The site on this target, a bacterial nucleotidyltransferase domain protein, posed a problem of mixed chemistry. Aromatic and aliphatic side chains lay along a helix beside a stretch rich in charged groups, so a binder had to cover a greasy surface while finding partners for its polar neighbors.

Target sequence: MELLPLSIEEQKLEAIAQEYSIRSIALFGSVLRSDFGPKSDIDILIELSPGRHYSYFDLLDIKSRFEEVFNRKVDLIEKESLRNPYRRKAILSTARTIYADHY

Starting minibinder, 74 residues: GPSDLAAALRIFRRLLRRGYSYEEAREILAEAFRHEMERLRAEGGSREELRRAREEFRQLLRQMRREFERLRRQ

Predicted complex (target, then binder):
């Protein structure tokens, strides 16, 4: 496992992912670079289950629970919402997966 | 619906525990509600469904205020 500048509480991430059927959780952005600091927001990319409906309150709950896990503000991006091909490629090519289901 | 109200109150309490002010937490939930209204309208929600959703959000705002006031008093 490559080193990250923050502690990963895998059991808490798994519990959230199982509750919401999240297929993968990845970090991207400044947390992967040297300019990440104690007050930096954390950029999180999630892949949601196709065919399951997620309300904006579900997404807000996921975000707030990640904020509790990481003890920081979180910018949450859904993989399925990335429509701009350049932004999509930039994020996906640099993202580091920290949870994935086995299906 | 009623399950959305309970979920929203849980989120509100979590935001307060994380140090968000009452005003910040209220705006975060208001933004989520605005997005839900846009989704409902885009999916063909009736005028009455939209009105009911707005009334439920007003009820949420009243409950959030009561809970915040209770916590402040200790």
């Amino acid at each position: 496992m490559e080193l990250l500048p923050l502690s990963i509480e895998e059991q808490k991430l798994e519990a959230i992912a199982q509750e919401y059927s999240i297929r993968s959780i990845a970090l991207f952005g400044s947390v992967l670079r040297s300019d990440f600091g104690p007050k930096s927001d954390i950029d999180i990319l999630i892949e949601l289950s196709p065919g399951r409906h997620y309300s904006y309150f579900d997404l807000l709950d996921i975000k707030s629970r990640f904020e509790e896990v990481f003890n920081r503000k979180v910018d949450l991006i859904e993989k399925e919402s990335l429509r701009n091909p350049y932004r999509r490629k930039a994020i996906l090519s640099t993202a580091r997966t920290i949870y994935a289901d086995h299906y | 619906g009623p399950s959305d109200l309970a979920a929203a109150l849980r989120i509100f309490r979590r935001l307060l525990r994380r140090g968000y002010s009452y005003e910040e937490a209220r705006e975060i939930l208001a933004e989520a509600f605005r997005h839900e209204m846009e989704r409902l309208r885009a999916e063909g929600g009736s005028r009455e469904e939209l009105r009911r959703a707005r009334e439920e959000f007003r009820q949420l705002l009243r409950q959030m205020r009561r809970e915040f006031e209770r916590l402040r008093r200790q």

All structures and binding outcomes here were computational estimates, and none was measured. Each mutant was made from, and compared with, the parent sequence, meaning the best design up to that point. Swaps always refer to the binder.

## I11Y and R18N

On the binder's first helix, I11 packed against target L60 and D61, while R18 lay against target E67, E68 and N71, hydrogen bonding to the last. Swapping both left the predicted ranking about the same, and the parent sequence stayed. Y11 kept the same partners and N18 hydrogen bonded to target E68. The pose shifted, with binder R10 gaining a salt bridge to target D58 and binder R14 losing its hold on target S64, so gains and losses may have canceled.

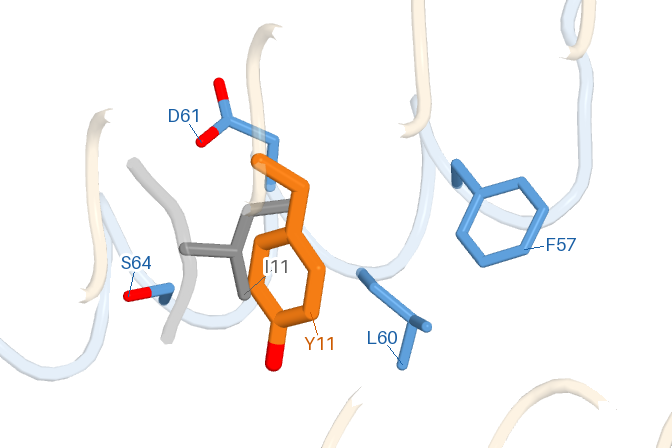
I11Y near target F57, L60, D61 and S64, with the old side chain gray, the new one orange and target residues blue. Each close-up shows one of several predicted models, with close polar atoms joined by dashes; the text follows the consensus of the predictions, so the two can differ.

## R39Q

R39, on the second helix, rested against target H53. The predicted effect of glutamine was neutral, and it was not adopted. Q39 only grazed target H53 and Y56, suggesting that the arginine's packing contributed little in this parent sequence.

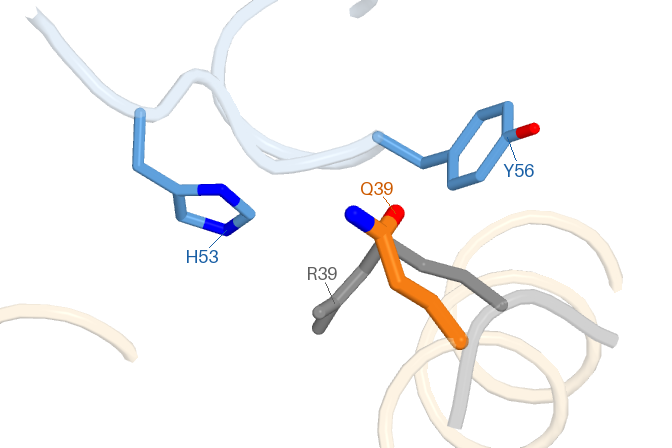
R39Q beside target H53 and Y56.

## A32V and E36D

A32 sat against target F57. A turn further along the second helix, E36 packed on target S55, Y56 and F57 and hydrogen bonded to the Y56 backbone. The double swap brought a large predicted loss and was dropped. The mutant could not be placed reliably on the target. Branched valine may have crowded the ring, or the shorter aspartate may have fitted poorly.

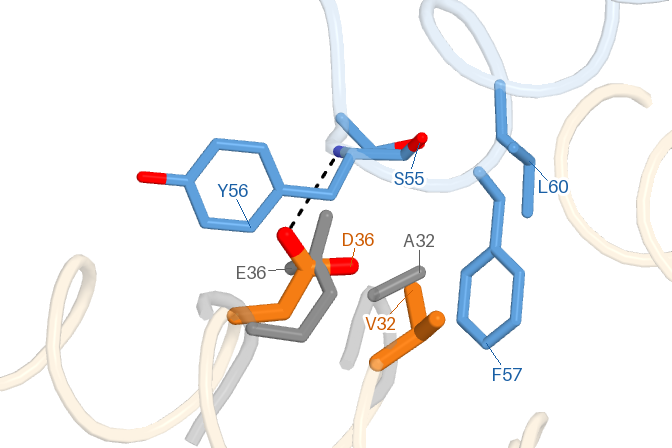
A32V and E36D with target S55, Y56, F57 and L60.

## R18Y and H35Y

R18 contacted target E67, E68 and N71, and H35, on the second helix, leaned on target Y56. With tyrosine at both positions, the mutant ranked worse and was set aside. Its binding mode was uncertain. Either large ring might have been hard to accommodate.

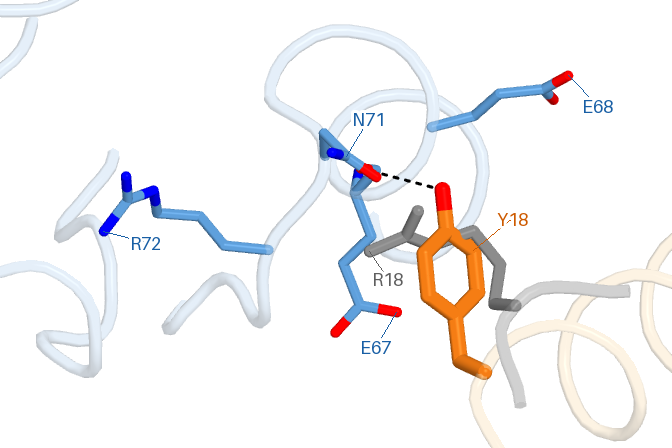
R18Y near target E67, E68, N71 and R72.

## F33L

F33, on the second helix, only brushed target F57. Leucine made no appreciable difference to the prediction, so the parent sequence stood. L33 did pack against F57, but that closer contact apparently added little.

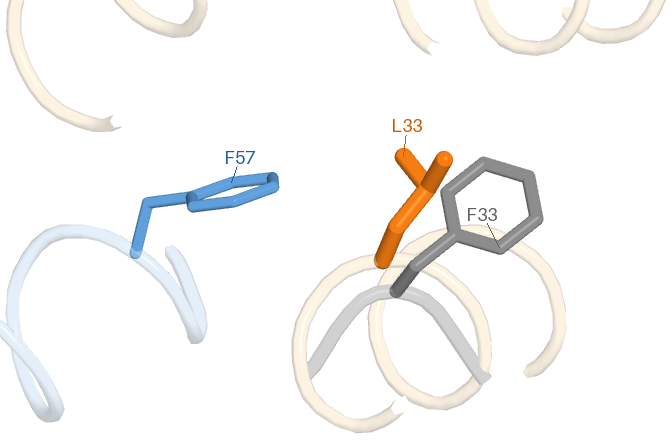
F33L next to target F57.

## H35L

H35 packed against the ring of target Y56. Swapping it for leucine gave a predicted gain, and this mutant became the parent sequence. L35 kept the Y56 contact, and binder F33 now packed on target F57. Leucine probably suited the aromatic surface because it could cover the ring without burying histidine's polar nitrogens.

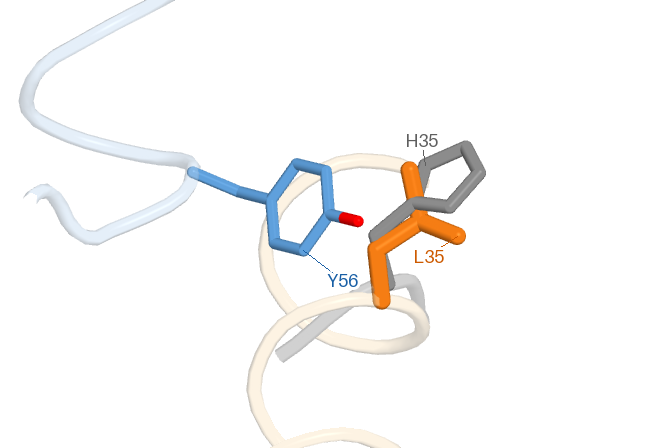
H35L beside target Y56.

## E36D

In this parent sequence, E36 touched target S55 and hydrogen bonded to the backbone of target Y56. The predicted effect of aspartate was negative, so glutamate stayed. D36 preserved the bond and packed on S55 and Y56, but binder L29 lost target L60, and binder D4 came near the like-charged target D58. Keeping the bond with a shorter side chain may have pulled the binder out of its preferred position.

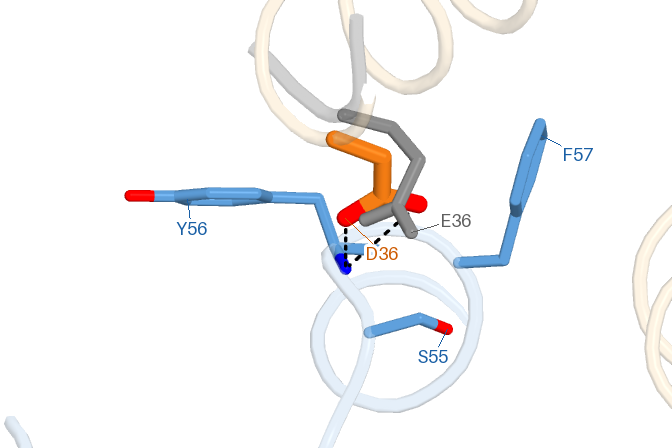
E36D with target S55, Y56 and F57.

## L29T

L29 reached from the second helix to target F57 and L60. The threonine mutant ranked worse and was discarded. T29 hardly met F57 and no longer packed on L60, while binder A32 lost target Y56. A short, partly polar side chain probably left this hydrophobic patch underfilled, despite new packing elsewhere.

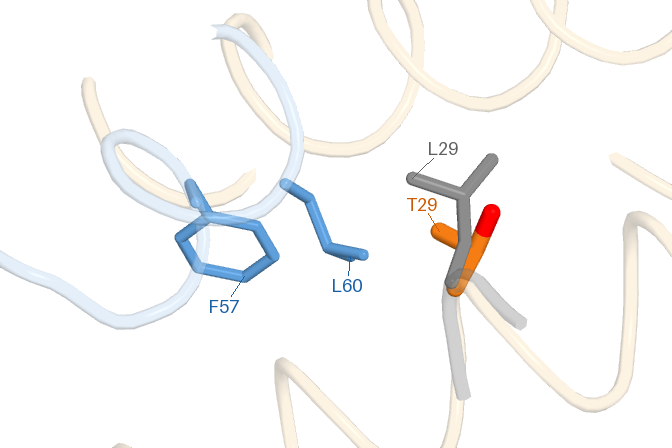
L29T near target F57 and L60.

## I11T and F33N

I11 lay against target L60 and D61, and F33 against target F57. Together the swaps had a positive predicted effect, and both entered the parent sequence. T11 still packed on L60 and added a hydrogen bond to the D61 backbone, while N33 stayed against F57. Binder D4 also gained a hydrogen bond to target S55. Threonine, with a methyl and a hydroxyl, plausibly suited the border between greasy and polar surface, though neither swap was tested alone.

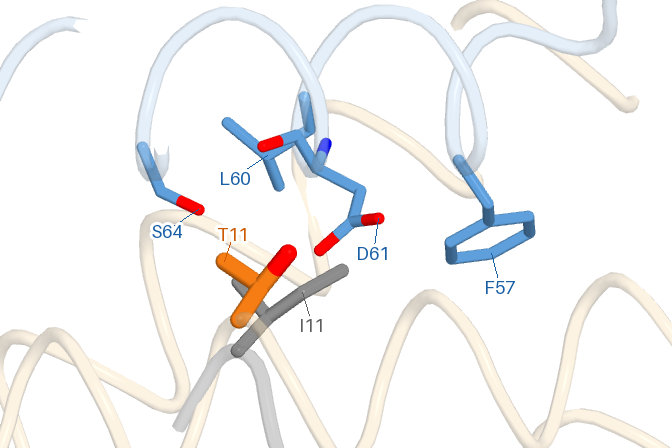
I11T among target F57, L60, D61 and S64.

## L60F

The binder's own L60, on its third helix, made only glancing contact with target F57. Phenylalanine produced a predicted loss and was not kept. F60 found no lasting target partner, and binder L29 lost its packing on F57. The larger ring may have disturbed the binder's helical bundle.

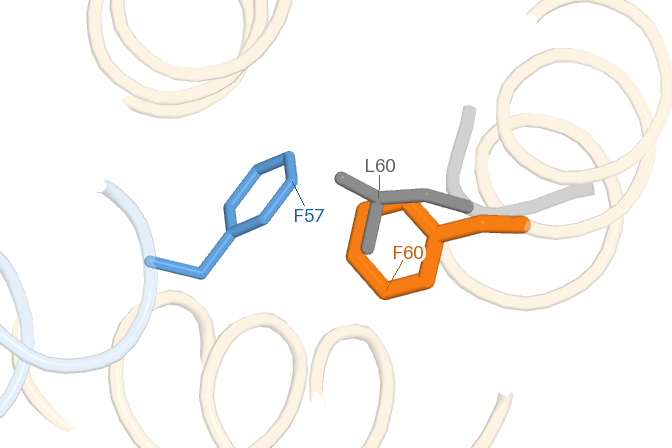
Binder L60F with target F57.

## R18G and E36L

R18 rested on target E67, while E36 packed on target S55 and F57 and bonded to the target Y56 backbone. This mutant ranked far worse and was rejected. No dependable bound arrangement emerged. Leucine could not supply the side-chain hydrogen bond, and glycine removed packing and tends to weaken helices, so either could have been responsible.

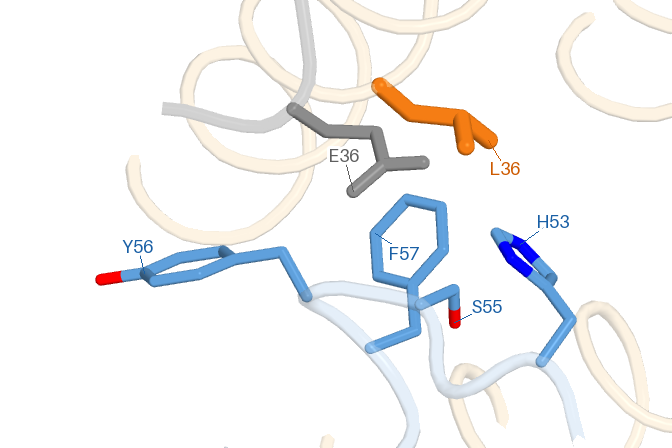
E36L near target H53, S55, Y56 and F57.

## A32P and R39A

A32 nestled against target Y56 and F57. R39 by now packed on target Y56 and hydrogen bonded to the backbone of target Y54. The predicted effect was strongly negative, and the parent sequence was retained. The mutant's position on the target was unresolved. Proline likely distorted the second helix, and alanine could not replace arginine's hydrogen bond, but their shares of the loss were unknown.

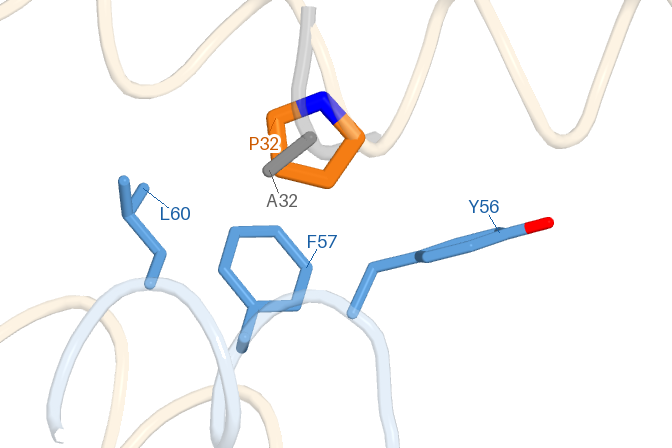
A32P with target Y56, F57 and L60.

## R14D and L35M

R14, on the first helix, formed salt bridges with target D61 and E68, hydrogen bonded to target S64, and lay close to the like-charged target R65. L35 covered target Y56. A large predicted loss followed, and neither swap was kept. M35 still packed on Y56, whereas D14 kept the S64 bond but lost the salt bridges and put negative charge near E68. The charge reversal was the likelier cause, although it was not isolated.

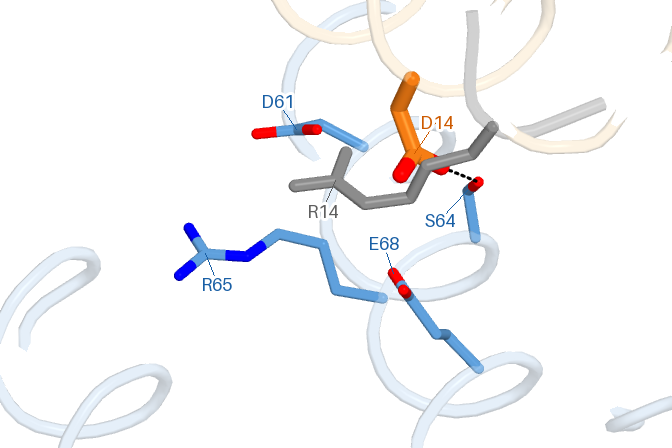
R14D among target D61, S64, R65 and E68.

## S3R and R18L

S3, in the binder's opening loop, had no stable target contact, and R18 packed on target E67. The mutant ranked far better and took over as the parent sequence. R3 likewise had no consistent partner, while L18 packed on both E67 and E68 of the target. Leucine may have fitted well against the hydrocarbon portions of those glutamates, and R3 may have helped through longer-range attraction to acidic residues. The contacts did not fully explain so large a gain.

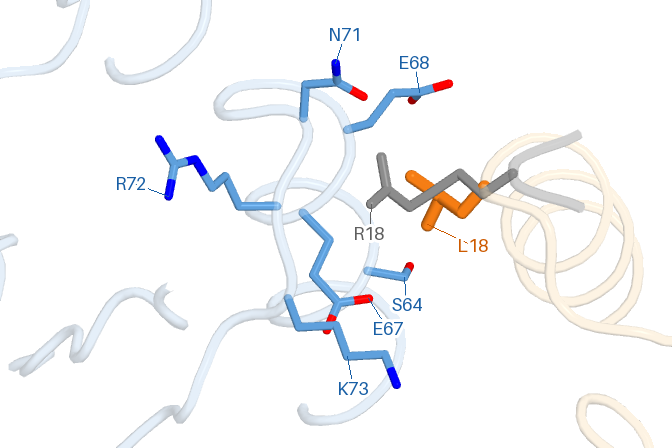
R18L near target S64, E67, E68, N71, R72 and K73.

## A7V

A7, on the first helix, made no persistent contact with the target. Valine left the predicted ranking essentially unchanged and was not carried forward. V7 packed on target F57 and D61, and binder D4 and A8 also reached F57. Extra contact at this edge evidently did not guarantee a better prediction.

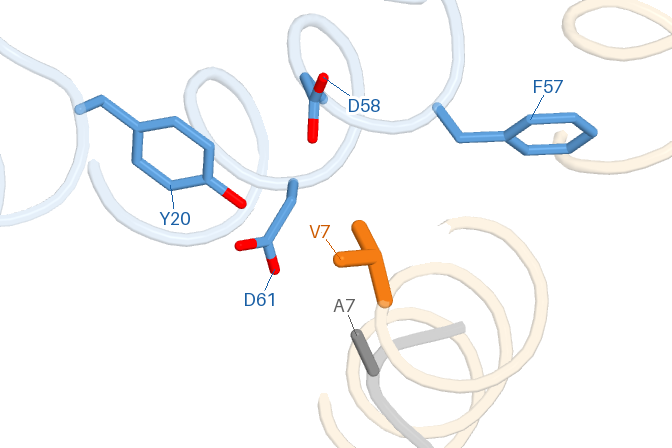
A7V with target Y20, F57, D58 and D61.

## Y20E and L35I

Y20, in the loop after the binder's first helix, hydrogen bonded to target E67 and packed on target K73. L35 lay on target Y56. The swaps gave a large predicted loss and were dropped. E20 formed a salt bridge with K73 but gave up the E67 bond. I35 still touched Y56, though binder L29 lost target L60 and binder R39 lost Y56. An acid near E67, isoleucine's branching near the backbone, or both may have outweighed the new salt bridge.

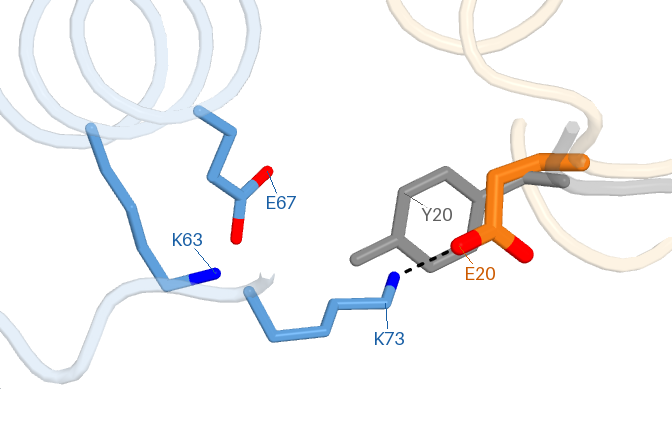
Y20E near target K63, E67 and K73.

## E36Q

E36 packed on target S55, Y56 and F57 and bonded to the Y56 backbone. With glutamine the mutant ranked worse, so the parent sequence remained. Q36 reproduced these contacts, which therefore did not explain the loss. A charged carboxylate may have accepted the backbone hydrogen bond more strongly than a neutral amide.

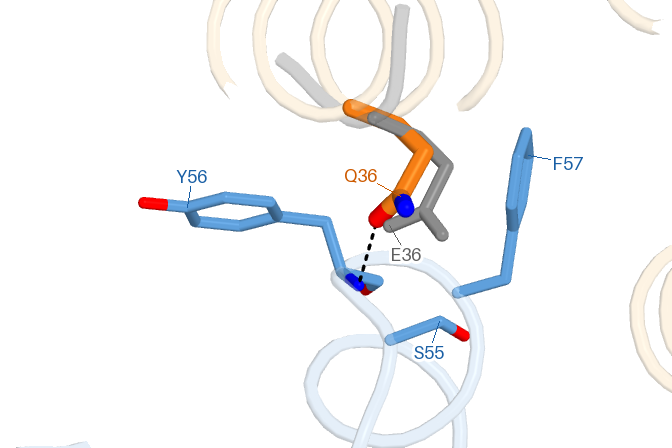
E36Q beside target S55, Y56 and F57.

## The resulting design

The best design overall carried S3R, I11T, R18L, F33N and H35L. It ranked far better than the start, and its interface was predicted with confidence.

Final sequence: GPRDLAAALRTFRRLLRLGYSYEEAREILAEANRLEMERLRAEGGSREELRRAREEFRQLLRQMRREFERLRRQ

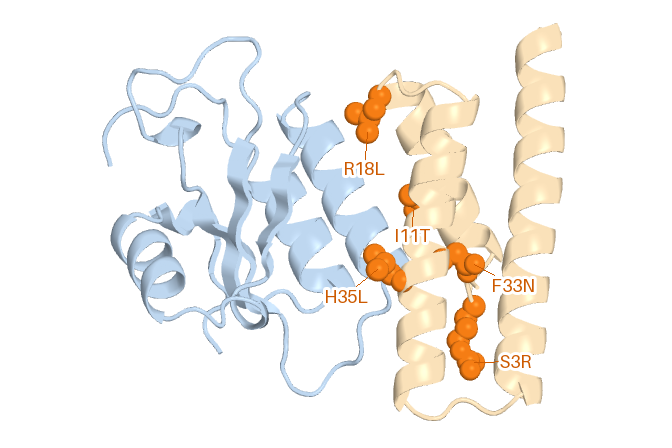
The whole final complex, with the target pale blue, the binder pale orange and side chains that differ from the start as orange spheres.

## What the predictions favored

Over target Y56, F57 and L60, the predictions favored nonpolar cover from the binder's second helix. Leucine beat threonine at position 29 and histidine at 35, with I28 and the small A32 completing the patch. Binder position 36 preferred glutamate for its bond to the target backbone, apparently for both its length and its charge. Binder R39 bonded to target H53 and the Y54 backbone in the final model, though glutamine had been tolerated earlier.

On the charged side, the favored design placed binder R14 between target D61 and E68, with R17 also pairing with E68 and Y20 spanning target E67 and K73. Binder T11 and L18 suited this region in the models, but each arrived with a second swap.

The predictions argued against shrinking L29, shortening or neutralizing E36, and enlarging binder L60. With less certainty, since these came from double swaps, they also disfavored acids at binder positions 14 and 20, valine or proline at 32, and glycine at 18. Added packing from binder positions 7 and 33 brought no predicted gain on its own.